Student: The target is gliding motility protein GldC from Sphingobacteriales bacterium UPWRP_1.

Target sequence: MSQQQPENISRVSEITFSVGLNDSNIPVLLQWDADDHPVKGKKTCKSVLIALWDGDTKNTLRIDLWTKDMEVNEMNHFFFQTLITMSDTFERATGNAELSQKMRMFAQQFAQELKLKPPSGGK

Starting nanobody, numbered sequentially along its chain: EVQLVESGGGVVQPGGSLRLSCAASGSISGLILMAWYRQAPGKQRELVALITGRGSTGSADSVKGRFTISRVNAKDTVYLQMNSLRPEDTALYYCYMLKIEGGKFVEYWGQGTLVTVSS

Structure prediction before any mutation:
């Protein structure tokens, strides 16, 4: 539903996600496609985090999915990179460089505490 | 493989300045971030400042406003400009790099450069 005087829409661009479920309704395949993405066709991923700001309720709705074969170590790396990229988005959107800097420092500490580095000889 | 070489450490009086450099040899394809860590005698290694592949930065509260991390895109070199140095900044400073190689996260550490702040 339009909130006020919405500007005329000149075109629509769709982003789609397909979730392949097994007999136990557990995701085993995640695919996505986007009309504006330069690579055409469905692309496969192992995890999707979607955050939706509902302007009417002032609440964030989330859709979080990952496939059965997503490993804990992969999830840890995914969250680390997500924290870094969210800090960049926050800075671009709000101009709050100070909090964005703190978010990036936390992200690196998060990565170190999870021991994301591969073994390099038992250290 | 990447090697990180630090330079610019030394002895300086309180209130002085130093600029640390970290030169990366080898490919930086897949770079996620570079950082400076430090370790004072008897303390754990701590993150001082970082810069991401896109150029976003962060620094620890203890050095905020005094230390500035920067990167020269064409040189694969990271700098730490340290101003208003205090005795508490005395430490071995390490360059750090995090990148993706062959689909895996890989970390590289330099050997460290010593900074001593004393009268």
């Amino acid at each position: 539903m339009s909130q006020q005087q919405p500007e005329n829409i000149s075109r629509v661009s769709e982003i789609t996600f397909s979730v392949g479920l097994n007999d136990s309704n557990i995701p085993v395949l995640l695919q996505w496609d986007a009309d504006d993405h330069p690579v055409k066709g469905k692309k496969t991923c192992k995890s999707v985090l979607i955050a939706l700001w509902d302007g009417d309720t002032k609440n964030t709705l989330r859709i979080d999915l990952w496939t059965k074969d997503m490993e804990v170590n992969e999830m840890n790396h995914f969250f680390f990179q997500t924290l870094i990229t969210m800090s960049d988005t926050f800075e671009r959107a709000t101009g709050n460089a100070e909090l964005s800097q703190k978010m990036r420092m936390f992200a690196q500490q998060f990565a170190q505490e999870l021991k994301l580095k591969p073994p390099s000889g038992g250290k | 493989e990447v090697q990180l070489v630090e330079s610019g450490g030394g002895v300086v009086q309180p209130g002085g300045s130093l600029r640390l450099s970290c030169a990366a040899s080898g490919s930086i394809s897949g770079l996620i971030l570079m950082a400076w860590y430090r370790q004072a005698p008897g303390k754990q290694r701590e993150l001082v400042a970082l810069i991401t592949g896109r150029g976003s930065t962060g620094s620890a509260d203890s050095v905020k406003g005094r230390f500035t991390i920067s990167r020269v895109n064409a040189k694969d070199t990271v700098y730490l400009q340290m101003n208003s140095l205090r005795p508490e900044d005395t430490a071995l400073y390490y360059c750090y790099m995090l990148k993706i190689e062959g689909g895996k996260f890989v970390e590289y550490w330099g050997q460290g450069t010593l900074v001593t702040v004393s009268s």

All structures and changes in binding discussed here are predicted, not measured.

How does the binder mutation L50->V affect recognition of the target?

Tutor: Predicted recognition suffers. In CDR2, L50 rests against the target's R104, M105 and Q108, while the valine design cannot be placed reliably. Valine may be too short to reach that helix. The starting sequence remains our template.

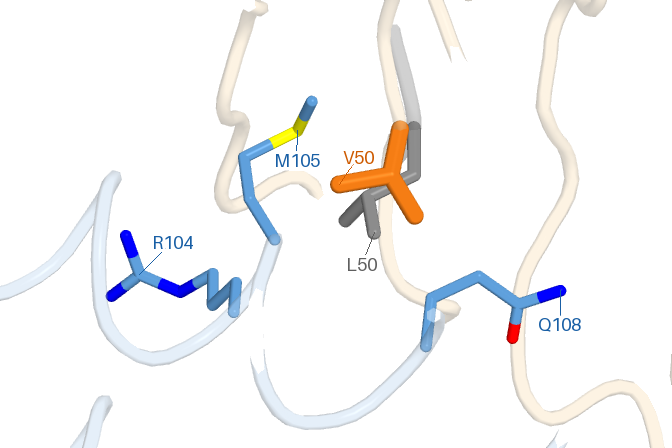
L50->V beside target R104, M105 and Q108, with the old side chain gray, the new one orange and target residues blue. These views use one predicted model apiece and draw its polar contacts as dashes; the discussion ignores those that don't recur across predictions.

Student: Would I32->V in CDR1 disrupt binding?

Tutor: No, modelled binding looks undisturbed. Either side chain touches the target's F80, so the extra carbon seems dispensable. The template keeps I32.

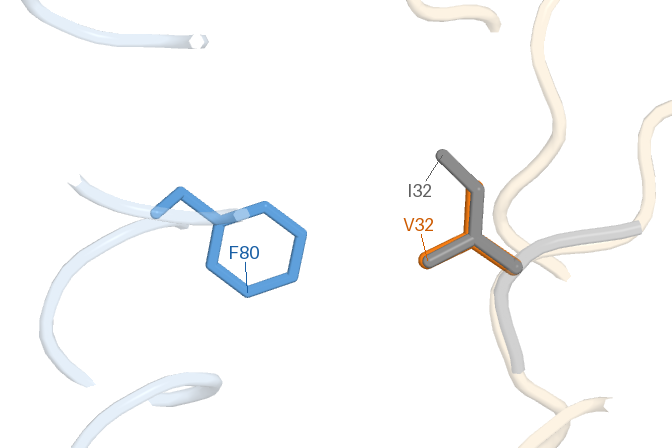
I32->V beside target F80.

Student: Would G58->L in CDR2 be worth keeping?

Tutor: No, predicted binding declines, so it is dropped. G58 only grazes target Q101, R104 and M105, and leucine gives no dependable pose. There may be little room for a bulky side chain.

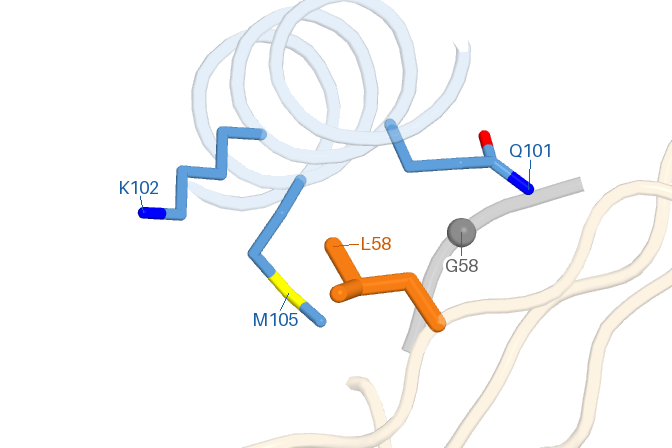
G58->L beside target Q101, K102 and M105.

Student: What do L33->I, Y96->R and F105->Y together do to recognition?

Tutor: It is predicted to suffer, and the template stands. The binder's L33 touches target Q108, Y96 hydrogen-bonds to target Q112, and F105 lies against target H77, F80, Q81 and L116. The new design's placement is uncertain, and no single mutation can be blamed.

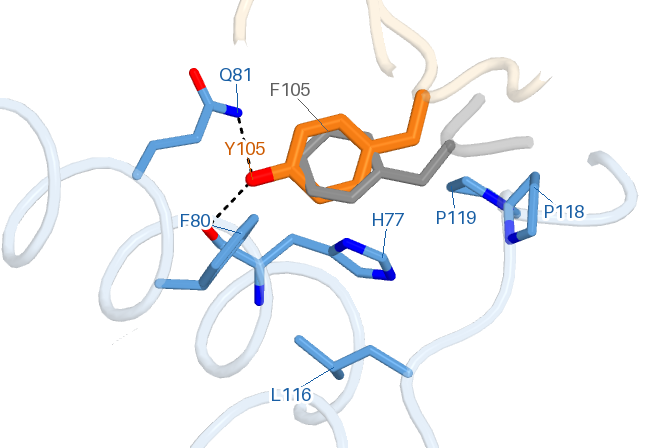
F105->Y among target H77, F80, Q81 and L116.

Student: Would E107->M in CDR3 disrupt binding?

Tutor: No, computed binding is about the same. E107 hydrogen-bonds to target Q112 and touches K117; methionine meets target F80 instead. The binder shifts, gaining some contacts and losing others, which may cancel out. The template is unchanged.

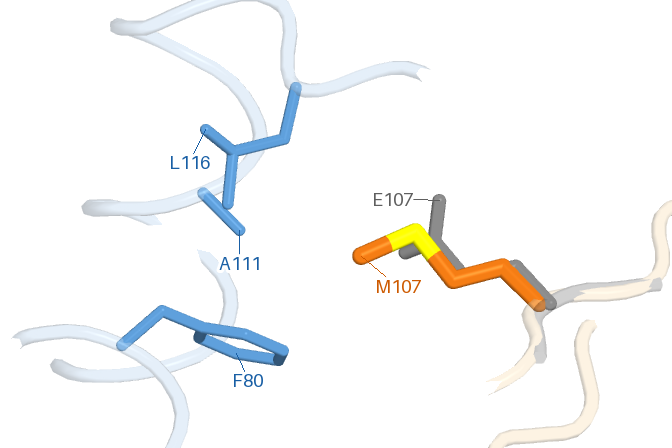
E107->M near target F80, A111 and L116, with the old binder laid onto the new pose.

Student: If E107->W were adopted, would it be worth keeping?

Tutor: Yes, predicted binding improves, and this becomes the template. Tryptophan gives up the bond to target Q112 but spreads across F80 and the loop residues L116, K117, P118 and P119. The binder shifts, with its R45 bonding to target Q112 and its S56 to target E91. Methionine brings those bonds too, so the broad ring's packing is the likelier cause.

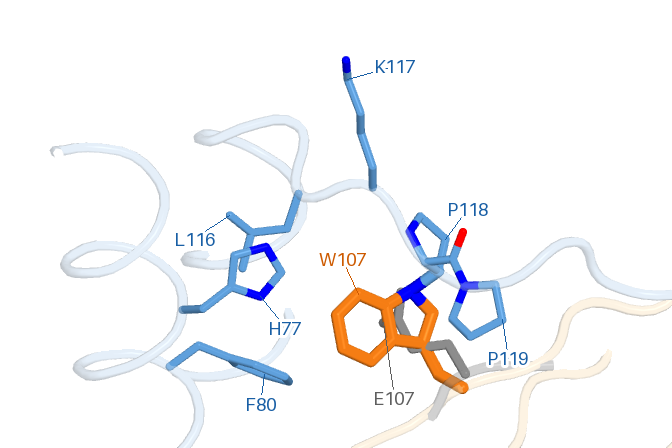
E107->W near target F80 and L116 to P119, with the old binder laid onto the new pose.

Student: Could you help me understand the effect of T52->N, S56->Y and F105->W?

Tutor: Modelled recognition improves, and all three join the template. In CDR2, N52 keeps threonine's contact with target R104 and adds hydrogen bonds to E91 and Q101. Y56 trades serine's bond to target E91 for packing against E91 and A97, while binder R54 gains a salt bridge to E91. In CDR3, W105 covers target Q81 and I84 as phenylalanine does, but also reaches T85 and hydrogen-bonds to Q81. The credit belongs to the set.

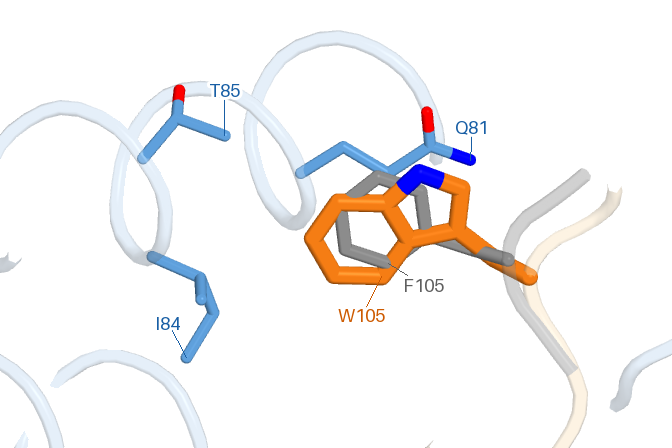
F105->W beside target Q81, I84 and T85.

Student: Would L33->F, I51->F and Y56->L disrupt binding?

Tutor: Yes, predicted binding falls sharply, so none is kept. F33 loses leucine's contact with target R104, L56 loses tyrosine's packing against target Q101, and F51 finds no steady partner. Binder W107 also leaves target H77 and F80, suggesting a disturbance that spreads.

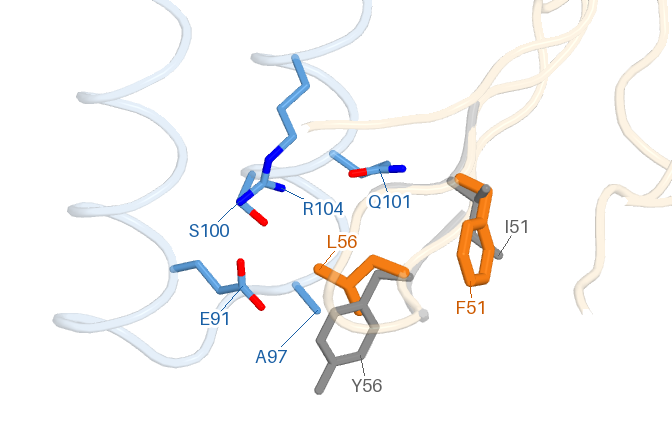
Y56->L and I51->F near target E91, A97, Q101 and R104.

Student: Would L33->V, L98->M and W105->H be worth adopting?

Tutor: No, computed binding declines steeply. V33 only brushes target R104 and Q108, where leucine packs. H105 still bonds to target Q81 but loses I84 and T85, while M98 preserves the contacts with target F80 and I84. Reduced coverage by the smaller side chains is a plausible cause.

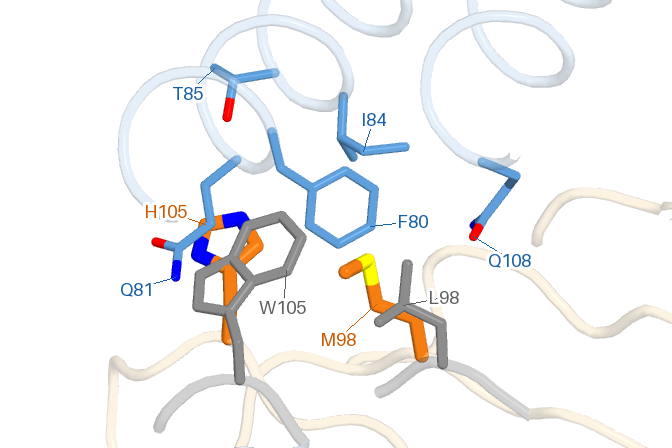
W105->H and L98->M near target F80, Q81, I84 and T85.

Student: How does recognition respond to R54->G, L98->P and Y108->R?

Tutor: It is predicted to suffer greatly, with no trustworthy pose, so the template stays. Glycine cannot make R54's salt bridge to target E91, and proline may distort CDR3 where L98 meets target F80 and I84. Y108 only skims target G122. Their effects cannot be separated.

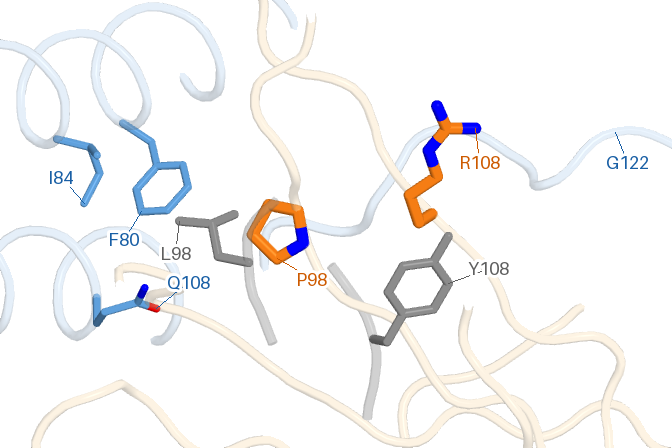
L98->P and Y108->R near target F80, I84, Q108 and G122.

Student: Would L31->V, L33->N and V106->T disrupt binding?

Tutor: No, they enhance predicted binding and enter the template. In CDR1, N33 gives up leucine's packing against target Q108 but hydrogen-bonds to R104, a natural partner for an amide oxygen. T106 settles against target G122, where valine only skims the loop. Position 31 has no steady contact either way. Framework contacts also rearrange, including a new backbone bond between binder L47 and target Q109, so the gain has no isolated source.

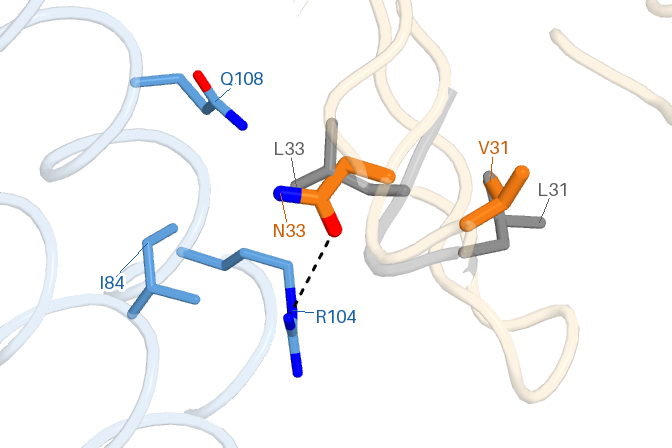
L33->N and L31->V near target I84, R104 and Q108.

Student: If T57->S, Y96->S and W107->F were adopted, would they be worth keeping?

Tutor: No, modelled binding drops a long way. S96 loses tyrosine's hydrogen bond and packing with target Q108. F107 touches target F80 and Q108 but abandons H77 and the loop from L116 to P119. Position 57 remains marginal. Other binder residues pick up target Q108, apparently without making up for the lost ring surface.

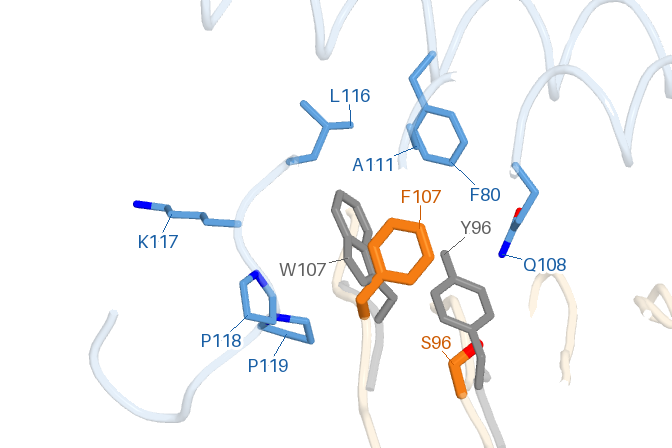
W107->F and Y96->S near target F80, Q108 and L116 to P119.

Student: I wonder what G58->S does to recognition.

Tutor: It looks essentially the same in the prediction, so G58 stays. Unlike glycine, serine hydrogen-bonds to target Q101 and nestles against it and M105. However, binder E1 loses its salt bridge to target K123, and binder N33 its packing against target R104, perhaps offsetting the gain.

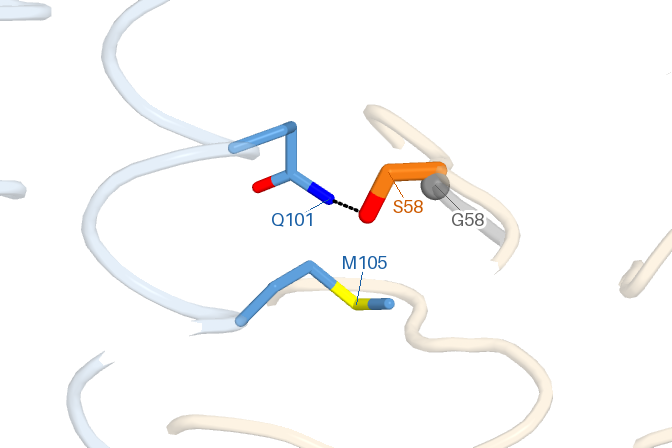
G58->S beside target Q101 and M105.

Student: Would I32->L, L50->K and Y96->G disrupt binding?

Tutor: Yes, severe disruption is predicted, with no reliable pose, and the template holds. Lysine puts a positive charge where L50 meets target R104, M105 and Q108, and glycine removes the side chain bonding to Q108. Either could hurt, and although I32 hardly meets the target, its mutation cannot be cleared.

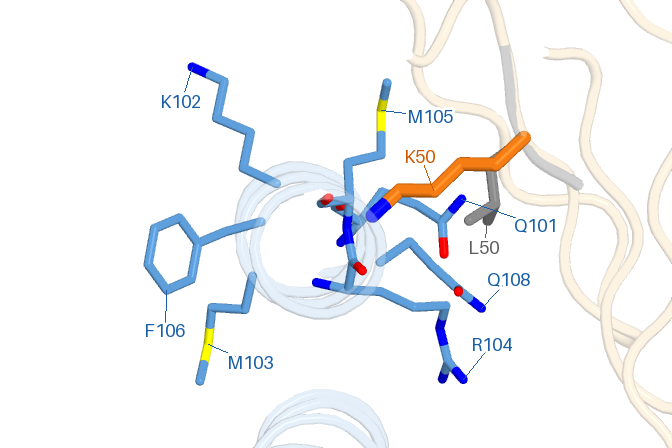
L50->K near target R104, M105 and Q108, with the variant laid onto the earlier design's pose.

Student: Would W107->D alone be worth keeping?

Tutor: No, expected binding declines greatly, and the binder's placement becomes uncertain. W107 covers target H77, F80 and L116 to P119. A short, charged aspartate is probably ill suited to that largely nonpolar surface, despite the target's nearby K117.

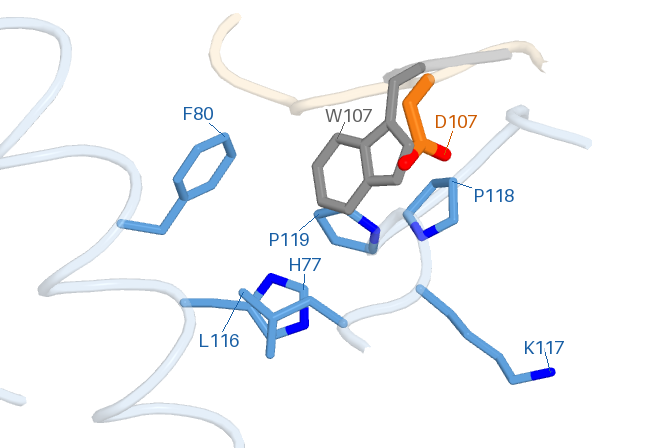
W107->D near target H77, F80 and L116 to P119, with the variant laid onto the earlier design's pose.

Student: And how is recognition affected when W107->D comes with Y56->R and T106->V?

Tutor: Predicted recognition is far poorer than the template's. R56 keeps tyrosine's contacts and adds a salt bridge to target E91, but V106 loses target G122, and D107 merely grazes target P118. The new charge pair seemingly cannot replace the tryptophan's packing.

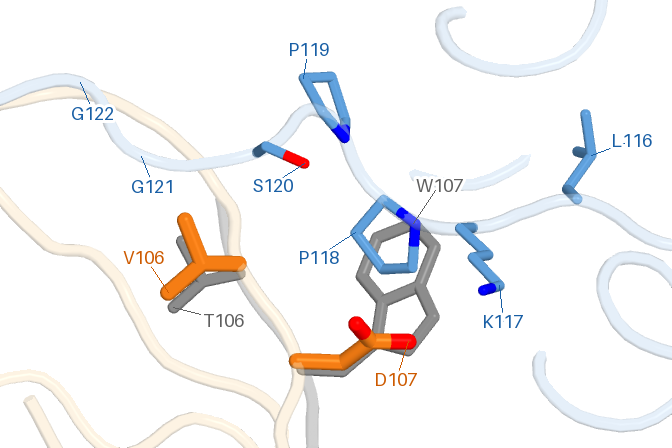
W107->D and T106->V along target L116 to G122.

Student: Which design comes out best overall?

Tutor: The template carrying L31->V, L33->N, T52->N, S56->Y, F105->W, V106->T and E107->W. It is predicted to bind far better than the start, with a confidently modelled interface.

Its sequence: EVQLVESGGGVVQPGGSLRLSCAASGSISGVINMAWYRQAPGKQRELVALINGRGYTGSADSVKGRFTISRVNAKDTVYLQMNSLRPEDTALYYCYMLKIEGGKWTWYWGQGTLVTVSS

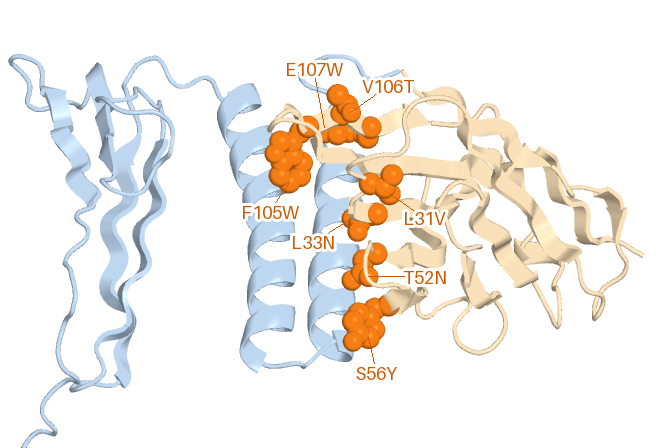
The whole final complex, with the target pale blue, the binder pale orange and side chains that differ from the start as orange spheres.

Student: So what does this target want from a binder?

Tutor: The predictions favor broad nonpolar packing from CDR3. The clearest case is tryptophan at 107, spanning target H77, F80 and L116 to P119. Binder L98 and W105 extend that coverage over target Q81, I84 and T85. In CDR2, leucine is favored over valine at 50, against target R104, M105 and Q108, and position 58 does best small.

They also favor polar partners nearby, though this evidence comes from combined mutations: N33 for target R104, N52 and Y56 for target E91 and Q101, R54 for target D88 and E91, and Y96 for target Q108.

They disfavor aspartate at binder position 107 and leucine at 58, along with combinations that shrink the aromatics at 96, 105 or 107, put lysine at 50 or put proline at 98.